# Designing a nanobody against CbpM

The target is the chaperone modulatory protein CbpM from Rhodobacterales.

Target sequence: MKPATVQTAVVVSLSLDELCRFCQADRNWIIDLVEHGVLEPEGASVQSWQFHSVSIARAKKARRLNRDLGVNTAGVALVLDLLAEREEMLRRLAVLGDG

Starting nanobody, numbered sequentially along its chain: QVQLVESGGGSVQAGGSLRLSCAASGSISSDSIMGWYRQAPGKQRELVAAIITVELIQYADFVKGRFTISRDNAKNTVYLQMNSLKPEDTAVYYCKAEVFGDGTSGGIRNYWGQGTQVTVSS

This is the structural model for those sequences.
């Protein structure tokens, strides 16, 4: 067993390769998610990308949609956008109910 | 629902060692991110170490090789071996779990332990 990869960090974040290992996903597939706006890493280039907890969670959900339901990356982008709109509408309804 | 219980804190002389343990109850998957944070009086809570996978470990810069995080999935426990302790390591140490796979939004649930005091005397 090779030694673990050890990094200095202020917050938990993953590089592209680390995210691919974490989600058991292809590198090009994760890049495609970024291109569709599903994931928004920090950093100017693929080699400097850092994904924090929100993007990690979205990547795992995207992988499940792809693996279990056969949704391609464009479909994942649409589904996640619709879910976000639904959550926003529910929050707005809850606020109005309080008013 | 996840509950985290830290143990292993206490008082030690500078240069000494302590081993912290964090036992998780409830459903913790092997892909949860486990970590240790610390908070000294009047300071913000800060990352000490996180174990993302058995092969992906992150440490704060101040650790400088003195601490080692490890995880035993069979026991649902994460450890922090702290060697070469310094007075500036005095703080309450908290275990954190970041659990994925939330049903509604697909987000993260964060769980914290109650903390364990570490005191390092000069």
């Amino acid at each position: 067993m090779k030694p673990a990869t050890v990094q200095t960090a202020v917050v938990v974040s993953l590089s592209l390769d680390e995210l691919c290992r974490f989600c058991q996903a292809d590198r090009n597939w994760i890049i495609d998610l970024v291109e569709h706006g599903v994931l928004e890493p920090e950093g100017a280039s693929v080699q400097s990308w850092q994904f924090h907890s929100v993007s990690i969670a979205r990547a795992k959900k995207a992988r499940r949609l792809n693996r279990d339901l056969g949704v391609n990356t464009a479909g994942v982008a649409l589904v996640l956008d619709l879910l976000a709109e639904r959550e926003e509408m529910l929050r707005r309804l809850a606020v109005l109910g309080d008013g | 629902q996840v509950q985290l219980v830290e143990s292993g804190g206490g008082s030690v002389q500078a240069g000494g060692s302590l081993r912290l343990s964090c036992a998780a109850s409830g459903s913790i998957s092997s892909d949860s991110i486990m970590g240790w944070y610390r908070q000294a009086p009047g300071k913000q809570r800060e990352l000490v170490a996180a174990i993302i996978t058995v092969e992906l470990i992150q440490y704060a810069d101040f650790v400088k090789g003195r601490f080692t995080i490890s995880r035993d999935n069979a026991k649902n426990t994460v450890y922090l071996q702290m060697n070469s302790l310094k007075p500036e390591d005095t703080a309450v140490y908290y275990c954190k779990a970041e659990v994925f796979g939330d049903g509604t939004s697909g987000g993260i649930r964060n769980y914290w332990g109650q903390g364990t005091q570490v005191t390092v005397s000069s």

All structures and binding outcomes here are computed predictions, not measurements.

## Trial 1: Ser105 to Ala, Gly106 to Asp

Problem: How do these CDR3 mutations look for binding, compared with the starting design?

Solution: Promising: predicted binding improves, and this becomes the running best. Ser105 only grazes the target's Lys61 and Glu87, whereas Ala105 rests against Glu87 and hydrogen-bonds to it through the backbone. Position 106 stays loosely engaged, but its new acid lies near target Arg58, which may suit it. Binder Ile33 also gains contact with target Phe22. Either mutation could be responsible.

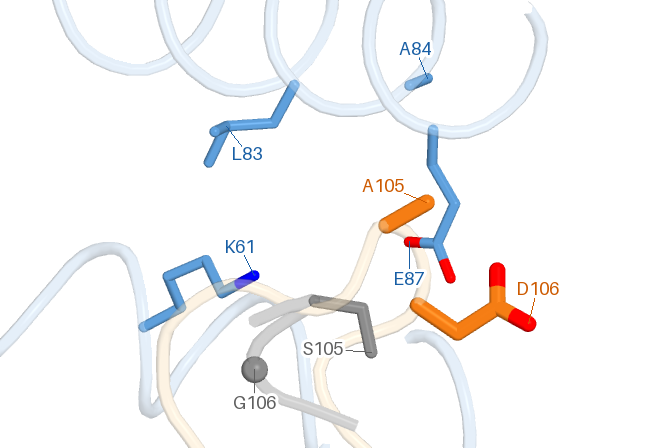
Ser105 to Ala and Gly106 to Asp, with old side chains gray, new ones orange, and target Lys61, Leu83, Ala84 and Glu87 blue. Throughout, dashed lines are the polar contacts of just the one model drawn; only those that persist from model to model count as bonds in the text.

## Trial 2: Asp31 to Gly, Leu56 to Ala, Tyr59 to Arg

Problem: What is this variant's predicted effect on binding?

Solution: Decline, and a steep one, with no reliable bound arrangement. In the running best, CDR1's Asp31 forms a salt bridge with target Lys60. In CDR2, Leu56 lies against target Thr5, Gln7 and Glu18, and Tyr59 against target Val6. Removing the charge and both bulky contacts together probably costs too much.

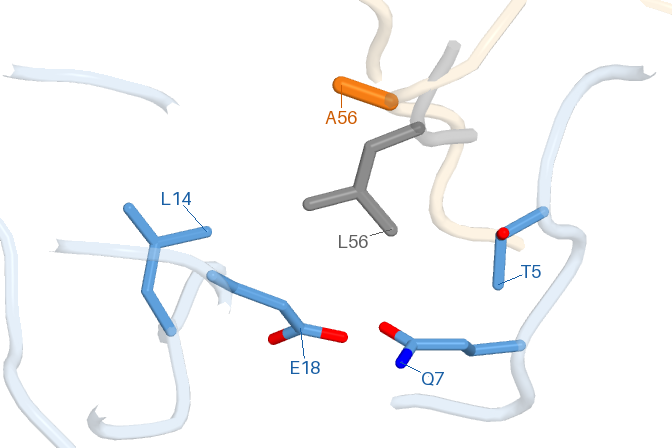
Leu56 to Ala, overlaid on the earlier design's pose, with target Thr5, Gln7, Leu14 and Glu18.

## Trial 3: Ile57 to Gln, Tyr59 to Thr

Problem: If these were the only differences from the running best, would binding remain the same?

Solution: No, it is predicted to decrease. Binder Ile57 and Tyr59 pair backbone to backbone with the target strand at Thr5, Gln7 and Ala9. Neither replacement keeps a lasting contact, and the nanobody shifts. Although these are main-chain bonds, the original side chains may hold CDR2 in the shape that pairing requires.

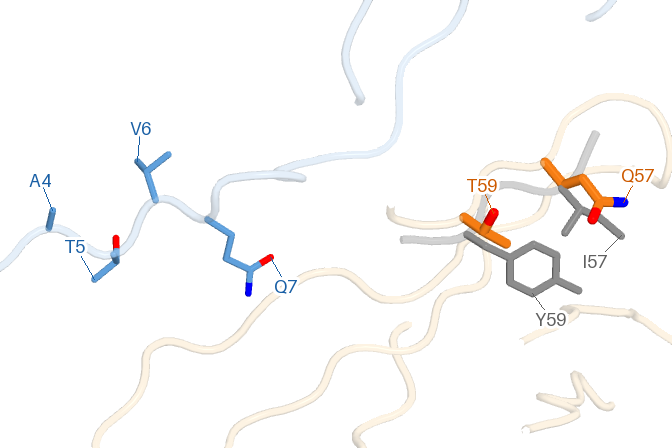
Ile57 to Gln and Tyr59 to Thr, with target Ala4 through Gln7.

## Trial 4: Glu98 to Ala, Thr104 to Val

Problem: If the running best acquires these CDR3 mutations, which way does binding move?

Solution: Sharply downward in the prediction, which finds no dependable placement. Alanine cannot make Glu98's hydrogen bond to target Ser53. Thr104 bonds to target Lys61 through the backbone, and valine keeps its shape but lacks its hydroxyl. Either lost polar group could matter.

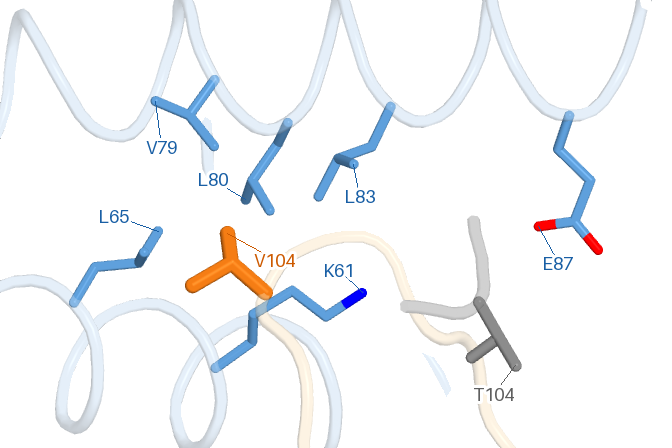
Thr104 to Val, overlaid on the earlier design's pose, with target Lys61, Leu65, Leu83 and Glu87.

## Trial 5: Gly101 to Val, Gly107 to Val, Ile108 to Val

Problem: Where does this variant stand relative to the running best?

Solution: Behind it in predicted binding. Both CDR3 glycines only brush the target, while Val101 makes a backbone hydrogen bond to target Lys61 and Val107 meets target Ala57, Arg58 and Lys61. The shortened residue 108 trades target Ser53 for Val54. These contacts do not explain the decline; branched valines may strain a loop that glycine leaves flexible.

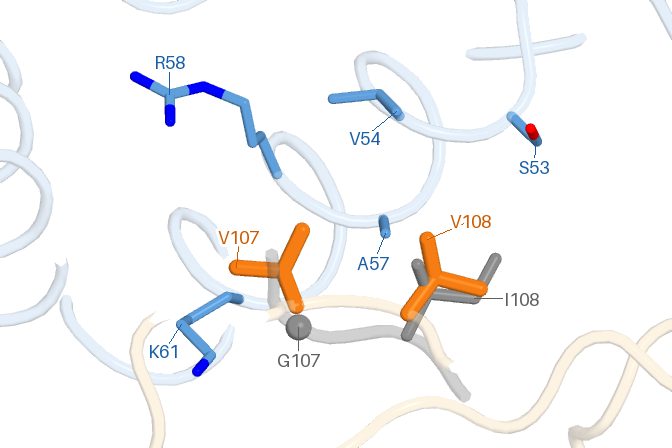
Gly107 to Val and Ile108 to Val, with target Ser53, Val54, Ala57, Arg58 and Lys61.

## Trial 6: Ile52 to Ser, Tyr59 to Ser

Problem: How do these CDR2 serines look for binding?

Solution: Poor; modelled binding deteriorates. Ile52 covers a hydrophobic target patch of Val12, Leu14 and Phe22, of which serine keeps only Phe22. Ser59 loses the tyrosine's hold on the target strand, the nanobody moves, and binder Glu55 no longer pairs with target Thr5. Small polar residues seem ill suited to at least one of these sites.

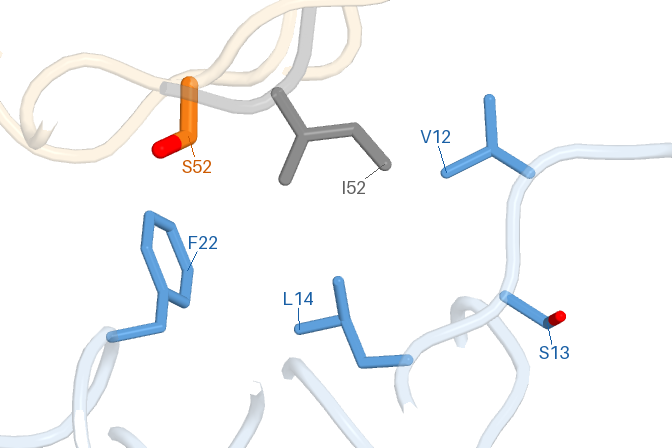
Ile52 to Ser, with target Val12, Ser13, Leu14 and Phe22.

## Trial 7: Gly103 to Ile, Thr104 to His

Problem: What verdict describes the expected binding consequence of this CDR3 pair?

Solution: Decline. Ile103 reaches target Leu83, where glycine only skims target Glu87, but His104 lacks threonine's backbone hydrogen bond to target Lys61. The binder repositions, and its framework Leu47 leaves target Ala9 and Val11. A local hydrophobic gain apparently fails to offset the wider losses.

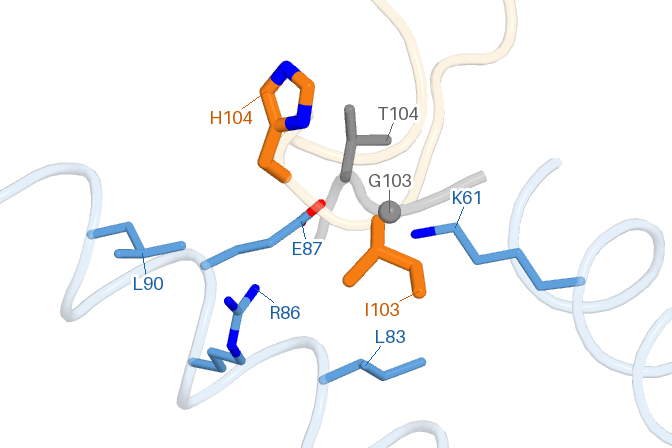
Gly103 to Ile and Thr104 to His, with target Lys61, Leu83 and Glu87.

## Trial 8: Asp31 to Ser, Ala105 to Pro

Problem: With only these changes to the running best, would binding stay the same?

Solution: No, predicted binding falls a long way. Neutral Ser31 cannot replace the salt bridge to target Lys60. Pro105 loses alanine's close fit and backbone hydrogen bond with target Glu87, plausibly because proline has no amide hydrogen to donate. The costs in CDR1 and CDR3 cannot be separated.

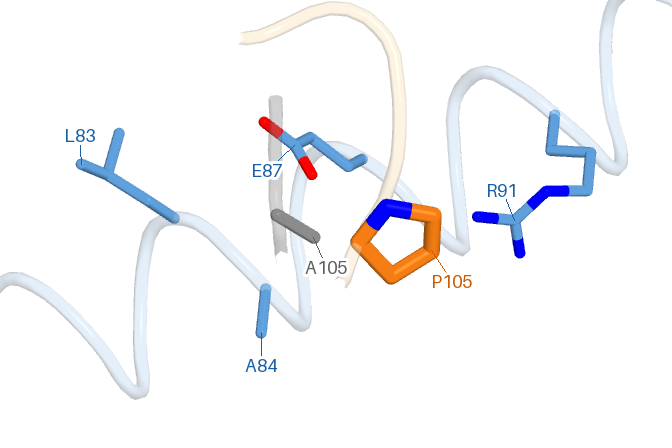
Ala105 to Pro, with target Leu83, Ala84, Glu87 and Arg91.

## Trial 9: Glu55 to Asp, Asp102 to Val

Problem: Suppose the running best takes on these mutations. Where does binding go?

Solution: Downward, according to the model. In CDR2, Glu55 touches target Lys2 and pairs with target Thr5, while the shorter Asp55 merely approaches target Arg21. In CDR3, Val102 gives up a salt bridge to target Arg64 and finds no stable partner. Both losses may contribute.

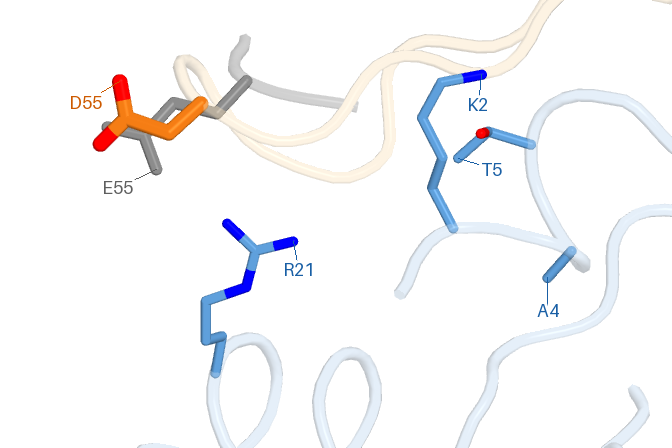
Glu55 to Asp, with target Lys2, Ala4, Thr5 and Arg21.

## Trial 10: Ile57 to Asn, Thr104 to Tyr

Problem: Is this variant ahead of, behind or level with the running best?

Solution: Behind, by computed binding. In place of threonine's backbone bond to target Lys61, Tyr104 lies against target Arg64, Leu65 and Leu69 and hydrogen-bonds to Asp68. However, Asn57 loses the strand pairing and the nanobody is displaced. As in trial 3, a polar residue at 57 accompanies lost pairing, which the tyrosine's contacts seem unable to repay.

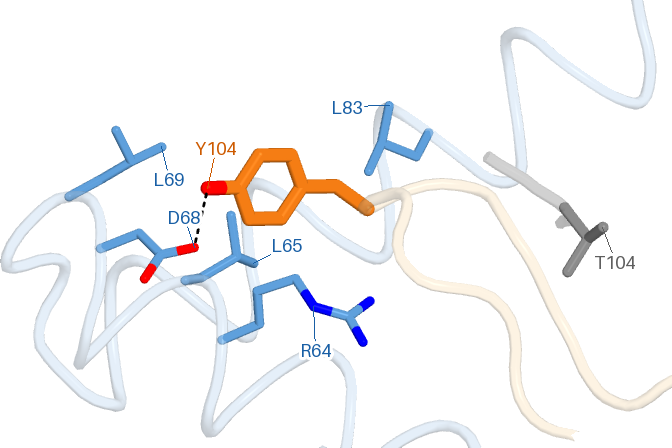
Thr104 to Tyr, with the old binder overlaid on the new pose, beside target Arg64, Leu65, Asp68 and Leu69.

## Trial 11: Leu56 to Ile, Gln58 to Leu

Problem: What is the binding outlook for this CDR2 pair?

Solution: Very poor; predicted binding deteriorates greatly. Gln58 hydrogen-bonds to target Gln7 and the backbone of target Ser13. Leucine's side chain cannot do so and settles on target Val12. Residue 56 moves from target Thr5, Gln7 and Glu18 to Phe22. The lost hydrogen bonds are a likely cause, though this pair does not isolate them.

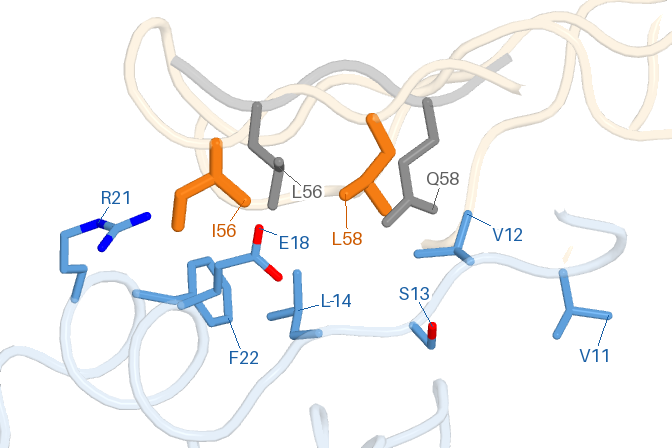
Leu56 to Ile and Gln58 to Leu, with target Val12, Ser13, Glu18 and Phe22.

## Trial 12: Leu56 to Tyr, Gln58 to Glu

Problem: What is the modelled binding consequence?

Solution: Decline, by a wide margin. No trustworthy complex emerges, so explanations are tentative. Glutamate keeps glutamine's shape but loses its hydrogen-bond donor, which the site between target Gln7 and Ser13 may need. Tyrosine may also be too large for leucine's place beside target Glu18.

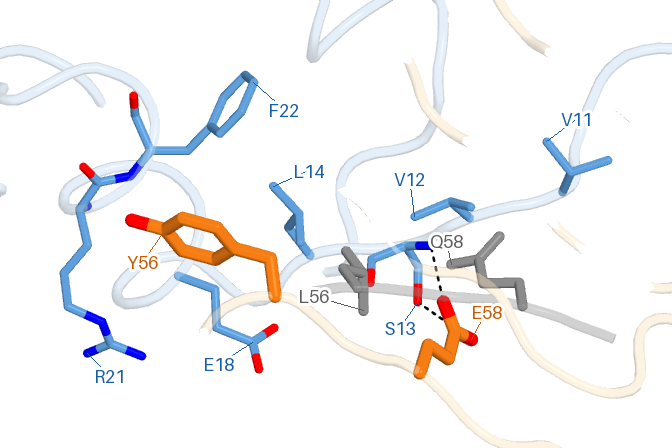
Leu56 to Tyr and Gln58 to Glu, with target Ser13, Leu14, Glu18 and Phe22.

## Trial 13: Ile52 to Val, Asp106 to Glu

Problem: If only these residues differed from the running best, would binding hold steady?

Solution: No, it is predicted to increase, and both mutations carry forward. Val52 keeps target Val12 and Leu14 but releases Phe22, which binder Asp31 now meets in place of binder Ile33. Unlike serine, valine preserves the site's hydrophobic character. Glu106, like aspartate, only skirts target Val54, Ala57 and Arg58. The contacts offer no clear reason for the gain.

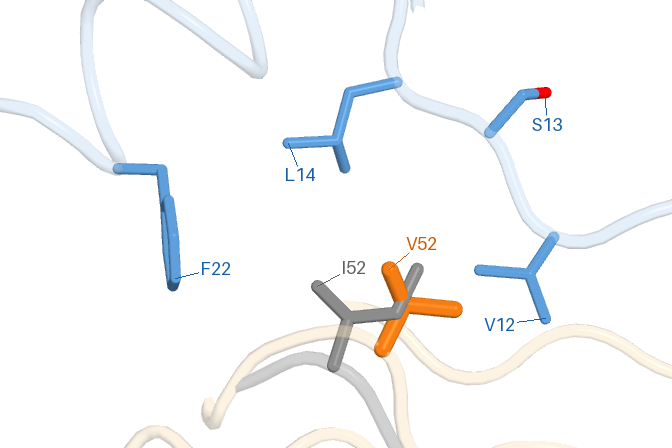
Ile52 to Val, with target Val12, Ser13, Leu14 and Phe22.

## Trial 14: Val54 to Pro, Phe100 to Leu

Problem: Which direction would binding take if the running best acquired this pair?

Solution: Far downward, the model suggests. CDR3's Phe100 spans target Phe22, Ile56, Ala57 and Lys60, while leucine retains only Ala57. In CDR2, Pro54 loses just a faint touch on target Ala4, although binder Val52 also leaves target Val12. The missing aromatic ring is the likelier cause.

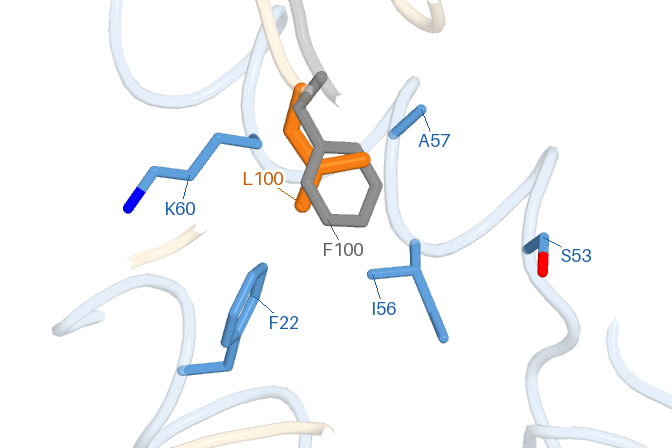
Phe100 to Leu, with target Phe22, Ile56, Ala57 and Lys60.

## Trial 15: Val54 to Pro, Leu56 to Ile, Gly101 to Thr

Problem: Where does this variant place against the running best?

Solution: Ahead in predicted binding, so it becomes the running best. Binder Ile56 keeps target Thr5 and Glu18 and exchanges Gln7 for Leu14, perhaps a better hydrophobic match. Pro54 grazes target Ala4 as valine does, and Thr101 lightly meets target Lys61 where glycine has no lasting contact. Binder Ala105 loses a backbone bond to that lysine. No single mutation earns the credit, but tolerance of Ile56 and Pro54 here points toward Leu58 and Leu100 as the binder's liabilities in trials 11 and 14.

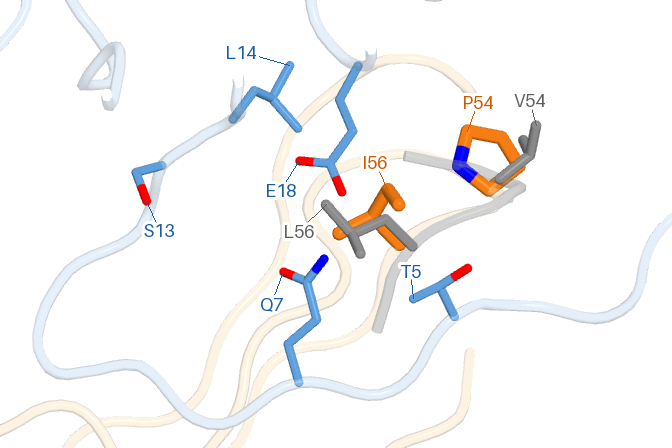
Leu56 to Ile and Val54 to Pro, with target Thr5, Gln7, Leu14 and Glu18.

## Trial 16: Glu106 to Asp, Arg109 to Glu

Problem: How do these CDR3 mutations look for binding?

Solution: Unremarkable, with predicted binding about unchanged, so the running best stays. Glu106 by now rests on target Val54; Asp106 keeps that contact and adds a salt bridge to target Arg58. Residue 109 makes no lasting contact with either charge. The bridge brings no evident benefit, possibly because water competes for these charges.

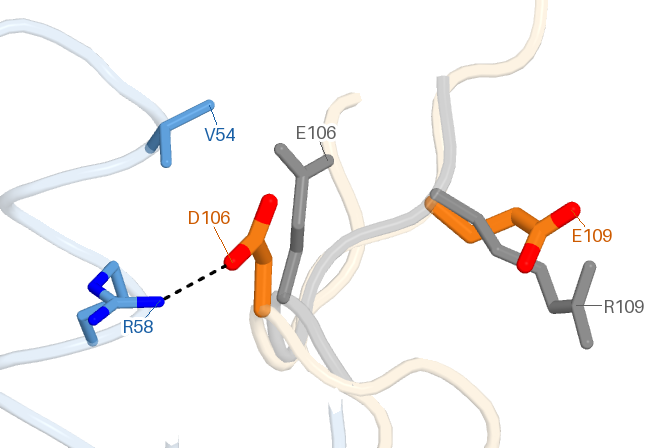
Glu106 to Asp and Arg109 to Glu, with target Val54 and Arg58.

## Trial 17: Gly103 to Asn, Glu106 to Asp

Problem: What change in binding is expected?

Solution: None, or nearly so, and neither mutation is kept. Asn103, like glycine, only brushes target Glu87, and Asp106 again bridges to target Arg58. A similar result with a different companion mutation suggests that either acid serves at 106.

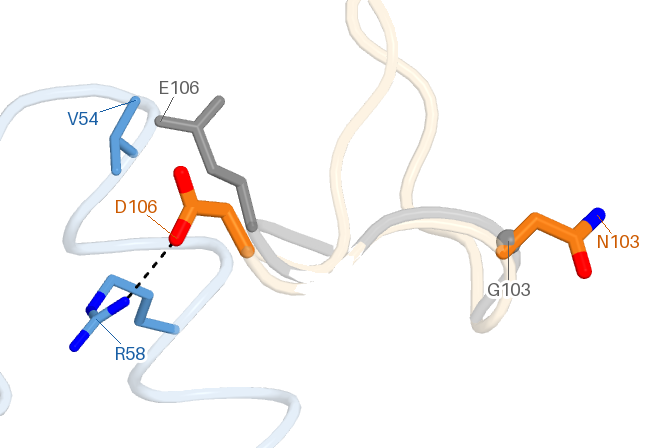
Gly103 to Asn and Glu106 to Asp, with target Val54 and Arg58.

## Trial 18: Gln58 to Val, Gly107 to Ala

Problem: Would binding remain the same with just these changes to the running best?

Solution: No, computed binding decreases. Ala107 firms up glycine's light contact with target Ala57, but Val58 loses the hydrogen bonds to target Gln7 and Ser13, and the nanobody settles differently. Every replacement of Gln58 accompanies a decline, which suggests that its amide matters, though it is never changed alone.

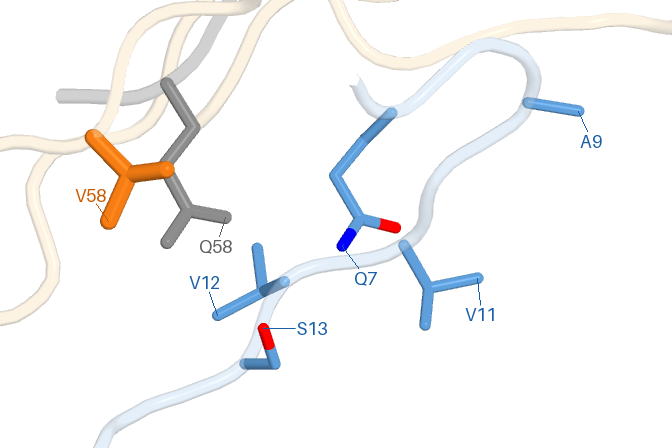
Gln58 to Val, with target Gln7, Ala9 and Ser13.

## Trial 19: Val52 to Ile, Ile56 to Glu

Problem: If the running best acquires these CDR2 mutations, which way does binding move?

Solution: Most likely downward, by prediction. Ile52 touches target Val12 and Leu14 just as valine does. Glu56 gains a salt bridge to target Arg21, but gives up target Thr5 and Leu14 and brings its negative charge close to target Glu18. Repulsion and lost hydrophobic contact plausibly outweigh the bridge.

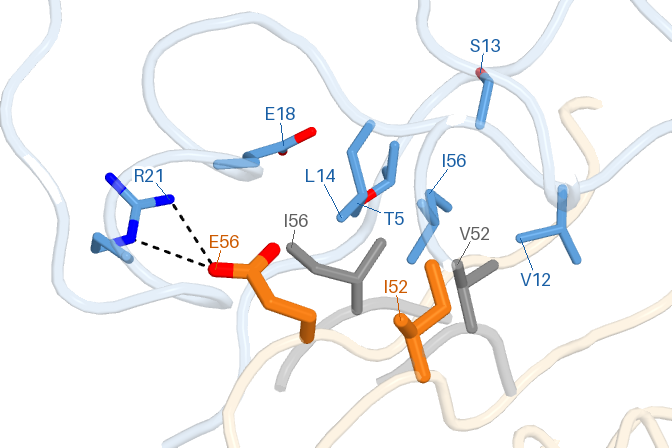
Val52 to Ile and Ile56 to Glu, with target Val12, Leu14, Glu18 and Arg21.

## The overall best and what CbpM wants

The overall best comes from trial 15. It is predicted to bind far better than the start, with a confidently modelled interface. It carries Ile52 to Val, Val54 to Pro, Leu56 to Ile, Gly101 to Thr, Ser105 to Ala and Gly106 to Glu.

Final sequence: QVQLVESGGGSVQAGGSLRLSCAASGSISSDSIMGWYRQAPGKQRELVAAIVTPEIIQYADFVKGRFTISRDNAKNTVYLQMNSLKPEDTAVYYCKAEVFTDGTAEGIRNYWGQGTQVTVSS

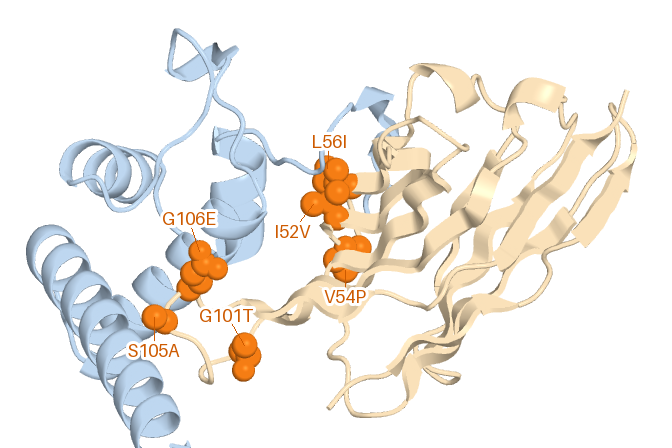
The final complex, with the target pale blue, the binder pale orange and side chains that differ from the start as orange spheres.

The predictions favor a CDR2 whose Glu55, Ile57 and Tyr59 pair with the target strand from Thr5 to Ala9, while binder Gln58 supplies an amide for hydrogen bonding. They also favor branched hydrophobic residues at binder positions 52 and 56, around target Leu14.

Against the target's helices, the favored binder has aromatic Phe100, acidic Asp31 and Asp102 facing target Lys60 and Arg64, and Glu98 bonding to target Ser53. Its compact Thr104 and Ala105 make backbone bonds to target Lys61 and Glu87, and either acid fits at 106.

Because the mutations come in groups, the cautions are inferences. The predictions argue against polar replacements at binder positions 52 and 57, an acid at 56, proline at 105, and giving up Asp31, Gln58, Tyr59 or Phe100. They favor keeping the strand pairing over adding CDR3 contacts at its expense.